The target was a lipoyl-binding domain-containing protein from Pseudomonadota.

Target sequence: MARMTLKVPKGAVSMQNGTIAEWFVAAGDTVAIGQLIYAIETEKTTLEVESPFAGIITPLAEVGQTLPVGAPVATIES

Starting minibinder sequence: SPAARGMSAAELRYRRAEARIQMALIIEALRKDPAKSRIIVSHYRYNVMEALEIFPEDADLLQLRAFLERRIAYLERKEAEEARNGRYNQ

Co-folded model of the target and the binder:
Amino acid sequence: MARMTLKVPKGAVSMQNGTIAEWFVAAGDTVAIGQLIYAIETEKTTLEVESPFAGIITPLAEVGQTLPVGAPVATIES
Amino acid sequence: SPAARGMSAAELRYRRAEARIQMALIIEALRKDPAKSRIIVSHYRYNVMEALEIFPEDADLLQLRAFLERRIAYLERKEAEEARNGRYNQ
């Protein structure tokens, strides 16, 4: 059993921050690799983020919250 | 390492075992679908970097980081080429 922390990805070279636009899953959901889990809005575009791991997801950020690249956004427990 | 400071031997053994499981999950995921996006591969790199904060001289973690970084650099190059082509091939 392992816990993985998902971090705000770098969508573009100049991206420094992103705002959570939407969660497509809820805390306690089982997610698959490649499943869309949230959308994050930047100045240039909105990124729809896929899960890099399979397991039980726990979001750490709320819709409307602005986070820097590299900030924790969720955990996945495999 | 500074991140390992204050950890018991038992805690370090647990954290290294967890890192090995994480590495196995990453390696298997990439084996099953080698065409993963740069964003997904970047999540794998972040995970490896967290483990390297505790175990900075771990040869397996260093090797996996190097592989992931090469893959990310390749994908960044491909994305830049596609963006340039999109601007000119309208």

Nothing here was measured; every structure and every effect on binding was predicted by computation.

The first variant carried R38Y, in the binder's second helix, where Arg38 hydrogen-bonded to the backbone of target Lys10 and Gly11. The mutant was expected to bind about as well as the starting design, which remained the reference for comparison. Tyr38 only grazed Lys10, suggesting that those hydrogen bonds contributed little.

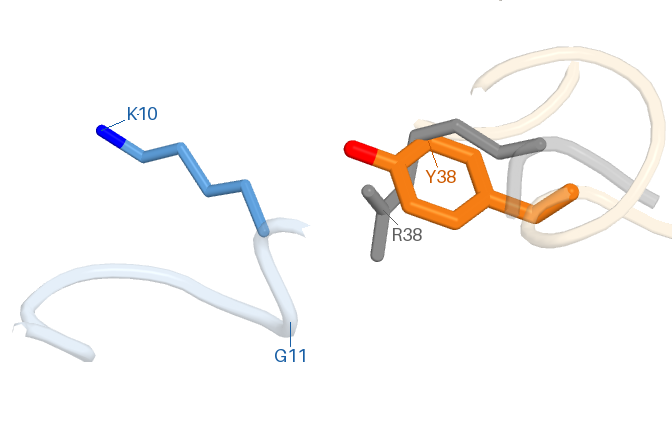
R38Y, with the old side chain in gray, the new one in orange, and target Lys10 and Gly11 in blue. Throughout, dashed lines are the polar contacts of just the one model drawn; some don't hold up in repeat predictions, and the text doesn't count them.

E18K reversed a charge in the binder's first helix, where Glu18 lay against target Ala2 and hydrogen-bonded to the backbone of Arg3. In summary, it was a predicted setback. No reliable binding pose emerged, but a lysine side chain cannot accept a hydrogen bond as glutamate does, which may have been the cost.

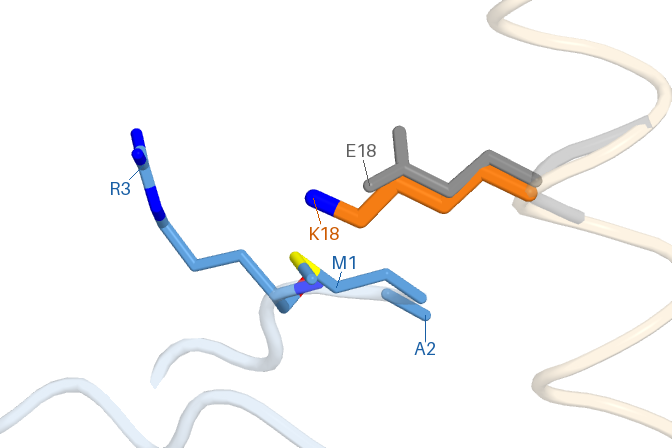
E18K laid onto the reference pose, with target Met1, Ala2 and Arg3.

E18V put a small, branched hydrocarbon at the same site beside target Ala2 and Arg3. Once it was introduced, the modelled interaction weakened. The binder could not be placed with confidence; nonpolar surface apparently did not substitute for the carboxylate.

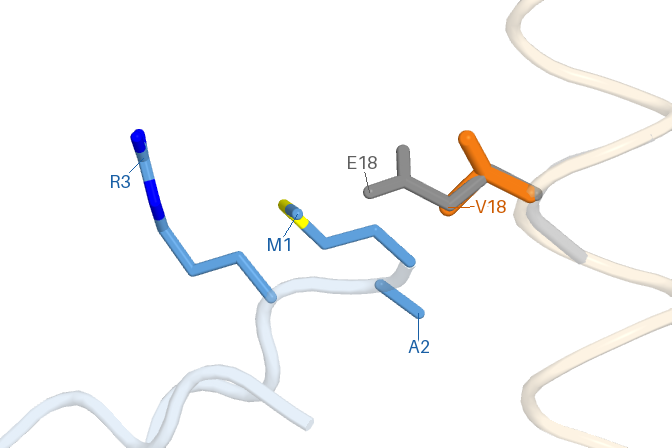
E18V laid onto the reference pose, with target Met1, Ala2 and Arg3.

Y46I replaced the second-helix tyrosine that rested against target Lys7. The swap was predicted to compromise affinity. The resulting pose was uncertain, though isoleucine may have lost the ring's contact while offering the lysine nothing polar in return.

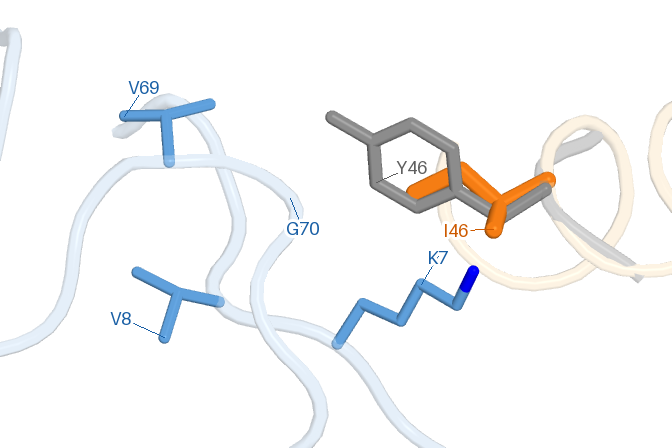
Y46I with target Lys7, Val8, Val69 and Gly70.

E18A cut binder Glu18, the partner of target Ala2 and Arg3, back to a methyl group. The variant's computed grip on the target loosened. It had no dependable pose, but since alanine adds neither bulk nor charge, the missing glutamate was the simplest explanation.

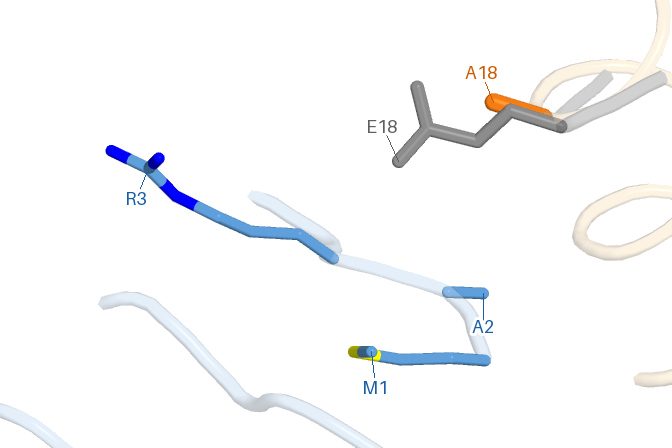
E18A with target Met1, Ala2 and Arg3.

I39L moved the branch point of a second-helix side chain that touched target Pro9. Relative to the reference, it made a poorer predicted binder. The complex was too uncertain to show why, although the change pointed to shape, as the two residues are equally large.

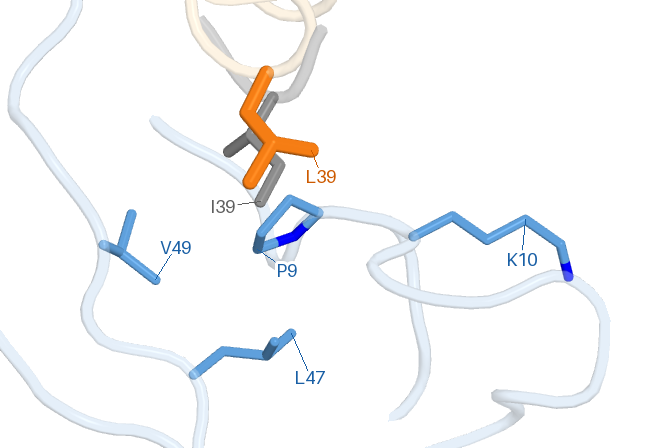
I39L with target Pro9, Lys10, Leu47 and Val49.

N47D turned the amide of binder Asn47, on the second helix against target Phe53, into a carboxylate. The mutant was expected to bind less avidly than the reference. Its placement was unresolved; stripping water from a charge beside an aromatic ring was a plausible penalty.

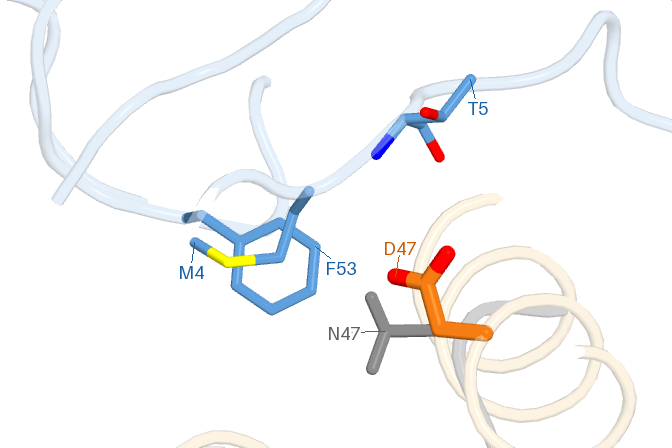
N47D laid onto the reference pose, with target Met4, Thr5 and Phe53.

Y44V shortened binder Tyr44, which reached from the second helix to target Pro52 and Phe53 and hydrogen-bonded to the Pro52 backbone. The computed verdict was a setback. No trustworthy contacts could be read, but valine presumably supplied neither the ring's reach nor its hydroxyl bond.

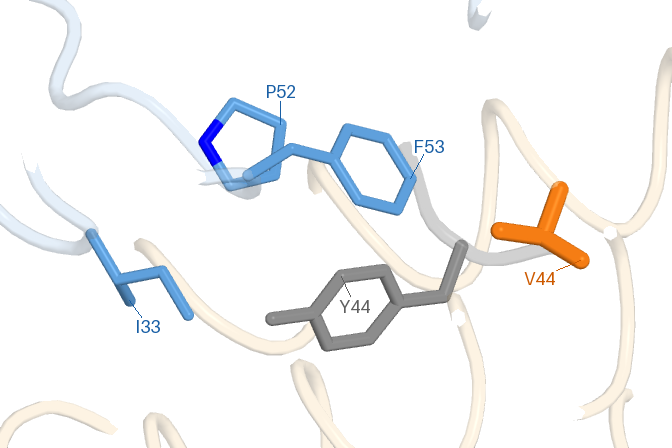
Y44V laid onto the reference pose, with target Ile33, Pro52 and Phe53.

L25Y enlarged the first-helix leucine that met target Met4. With the tyrosine in place, the predicted interaction weakened. The binder found no well-defined position, possibly because a rigid ring fitted poorly here. The starting design was still the reference.

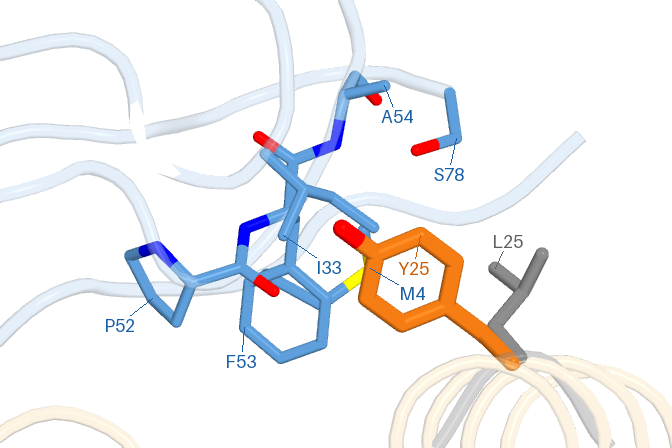
L25Y laid onto the reference pose, with target residues including Met4, Phe53 and Ser78.

Q22I replaced binder Gln22, a first-helix residue that touched target Met4 and hydrogen-bonded to the Arg3 backbone. The swap greatly boosted predicted affinity, and this variant became the reference. Ile22 gave up the hydrogen bond and sat against both Ala2 and Met4. A compact hydrocarbon probably suited these nonpolar side chains better than a flexible amide did.

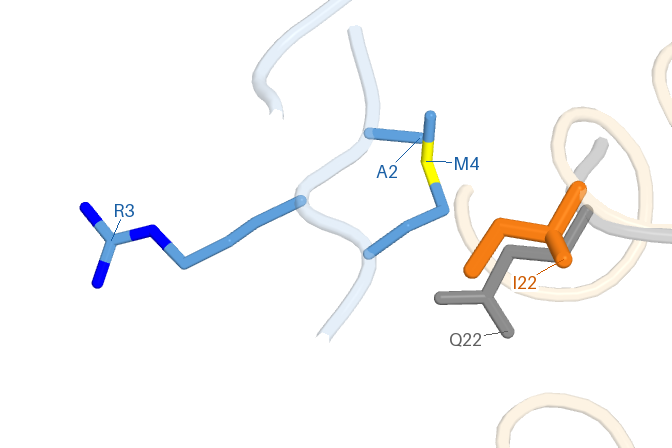
Q22I with target Ala2, Arg3 and Met4.

N47W was made in this new reference, where binder Asn47 touched target Met4 and Phe53 and hydrogen-bonded to the Thr5 backbone. The variant's modelled grip loosened sharply. Trp47 held no consistent contact, while binder Ile21 lost target Met1 and binder Leu25 lost Met4. Binder Ile22, Ile40 and His43 gained contacts with target Phe53, Glu50 and Pro9, respectively. The bulky indole seemed to have shifted the binder on the target, at a cost those gains did not repay.

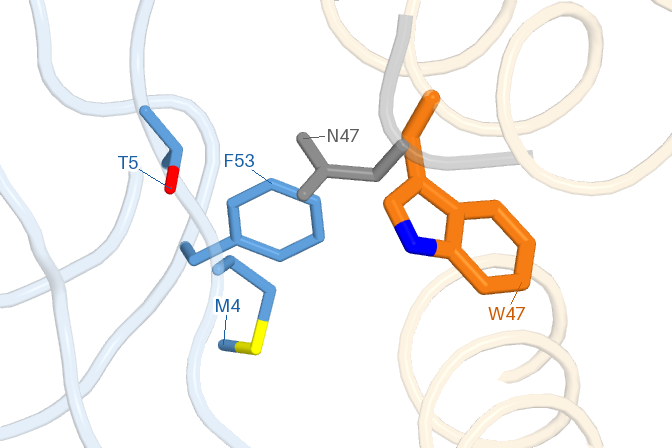
N47W with target Met4, Thr5 and Phe53.

E50D shortened the binder's own Glu50, which formed a salt bridge from the second helix to target Lys7. Relative to the reference, it made a better predicted binder, and it was carried forward with Q22I. Asp50 kept the bridge, while binder Ile40 picked up target Glu50 and binder His43 picked up Pro9. The shorter acid may have held the lysine with less loss of flexibility, or let the helix settle more closely.

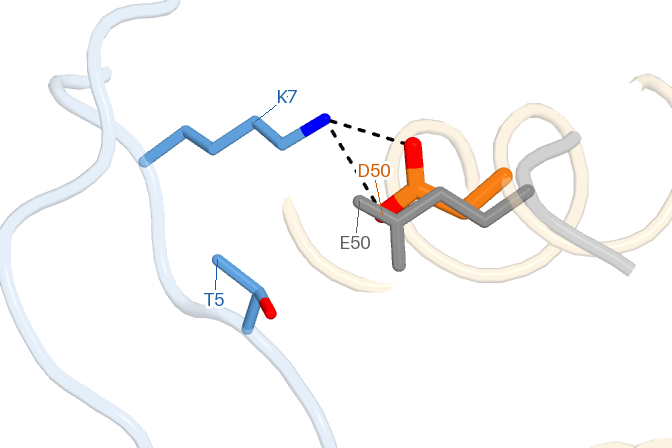
E50D with target Thr5 and Lys7.

Y46D put an acid in place of binder Tyr46, which by then touched target Lys7 and Gly70. The mutant was expected to bind more avidly than the reference, and so replaced it. Asp46 contacted only Lys7, without a salt bridge. Extra negative charge near the lysine was a likely benefit, and one that isoleucine could not have offered, although Y46I had been tried in a different background.

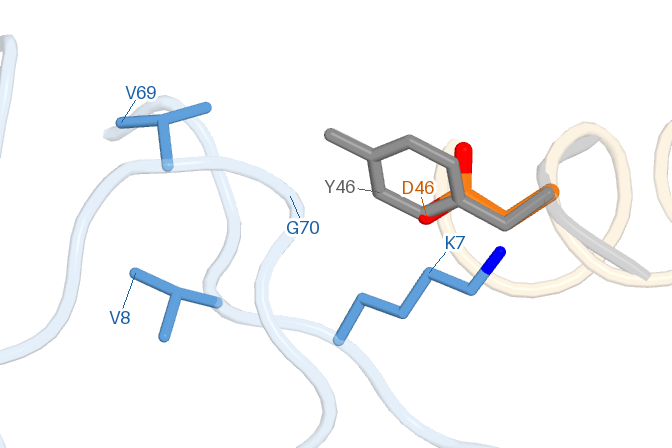
Y46D with target Lys7, Val8, Val69 and Gly70.

I22F brought an aromatic ring to where binder Ile22 met target Ala2 and Met4. The prediction amounted to a large setback. Phe22 retained only Met4, binder Leu25 came away from that methionine, and binder Ile40 lost target Glu50. The ring was probably too large for the site and disturbed the seating of both helices.

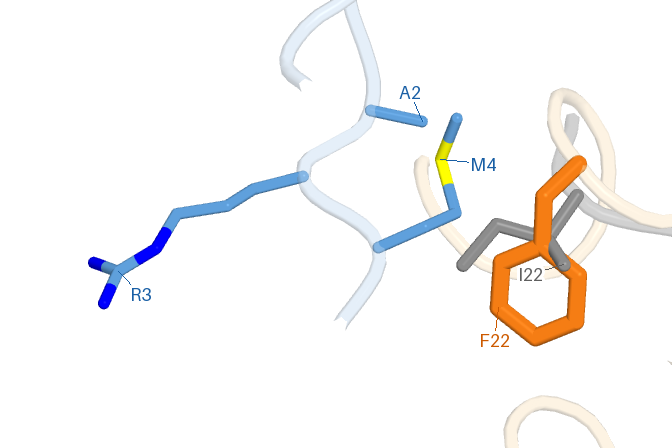
I22F with target Ala2, Arg3 and Met4.

L25M exchanged binder Leu25, next to target Met4, for a longer, unbranched side chain. Once it was introduced, the computed interaction persisted essentially unaltered, and the reference kept leucine. Met25 reached target Phe53 and Ser78 as well as Met4, but the wider contact brought no evident advantage. Its flexibility may have let it fit where tyrosine had not.

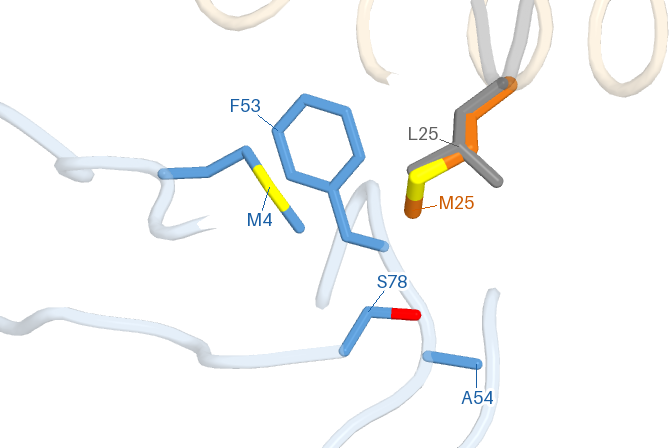
L25M with target Met4, Phe53, Ala54 and Ser78.

D50Y substituted tyrosine for binder Asp50, the salt-bridge partner of target Lys7. The swap compromised predicted affinity and was not kept. Tyr50 lay against target Thr5 and Lys7, a neutral contact that was apparently worth less than the charge pair.

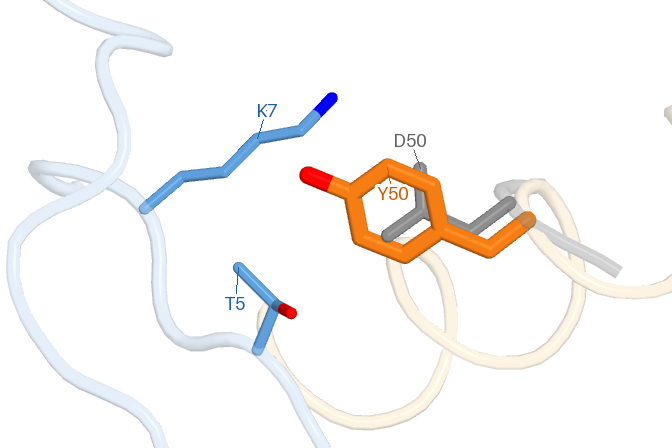
D50Y with target Thr5 and Lys7.

E18F placed a large nonpolar ring at binder Glu18, which still touched target Ala2 and bonded to the Arg3 backbone. The variant's predicted grip loosened greatly. No credible pose remained. As with lysine, valine and alanine, loss of the backbone hydrogen bond was a likely cause, perhaps compounded here by bulk.

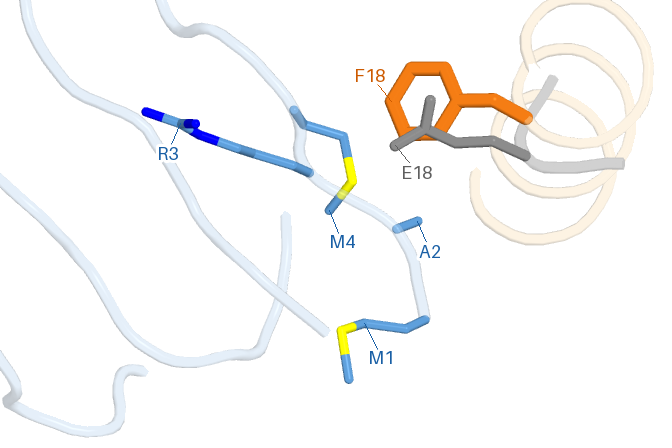
E18F with target Met1, Ala2, Arg3 and Met4.

The best design overall combined Q22I, Y46D and E50D. It was predicted to bind far better than the starting design, and its interface was modelled with confidence.

Final sequence: SPAARGMSAAELRYRRAEARIIMALIIEALRKDPAKSRIIVSHYRDNVMDALEIFPEDADLLQLRAFLERRIAYLERKEAEEARNGRYNQ

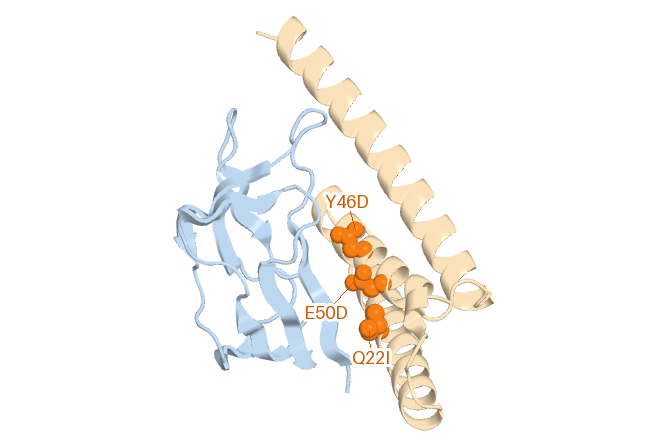
The final complex, with the target in pale blue, the binder in pale orange, and the side chains changed by Q22I, Y46D and E50D as orange spheres.

On the binder's first helix, the predictions favored glutamate at position 18, bonded to the backbone of target Arg3, and medium-sized nonpolar side chains over target Ala2 and Met4: isoleucine at 22, and leucine or methionine at 25. On the second helix, they favored isoleucine at 39 against target Pro9, tyrosine at 44 against Pro52 and Phe53, and a neutral asparagine at 47 among Met4, Thr5 and Phe53. Around target Lys7, they preferred short acids at binder positions 46 and 50. Binder Arg38 tolerated tyrosine, while binder Ile21, Ile26, Ile40 and His43 made contacts but were never varied, so their preferences remained unknown.

The predictions argued against replacing binder Glu18, placing aromatic rings at 22, 25, 47 or 50, or adding a negative charge at 47. They also disfavored leucine at 39, valine at 44 and isoleucine at 46. Overall, they favored side chains sized closely to the target's nonpolar patches, with negative charge gathered near its Lys7.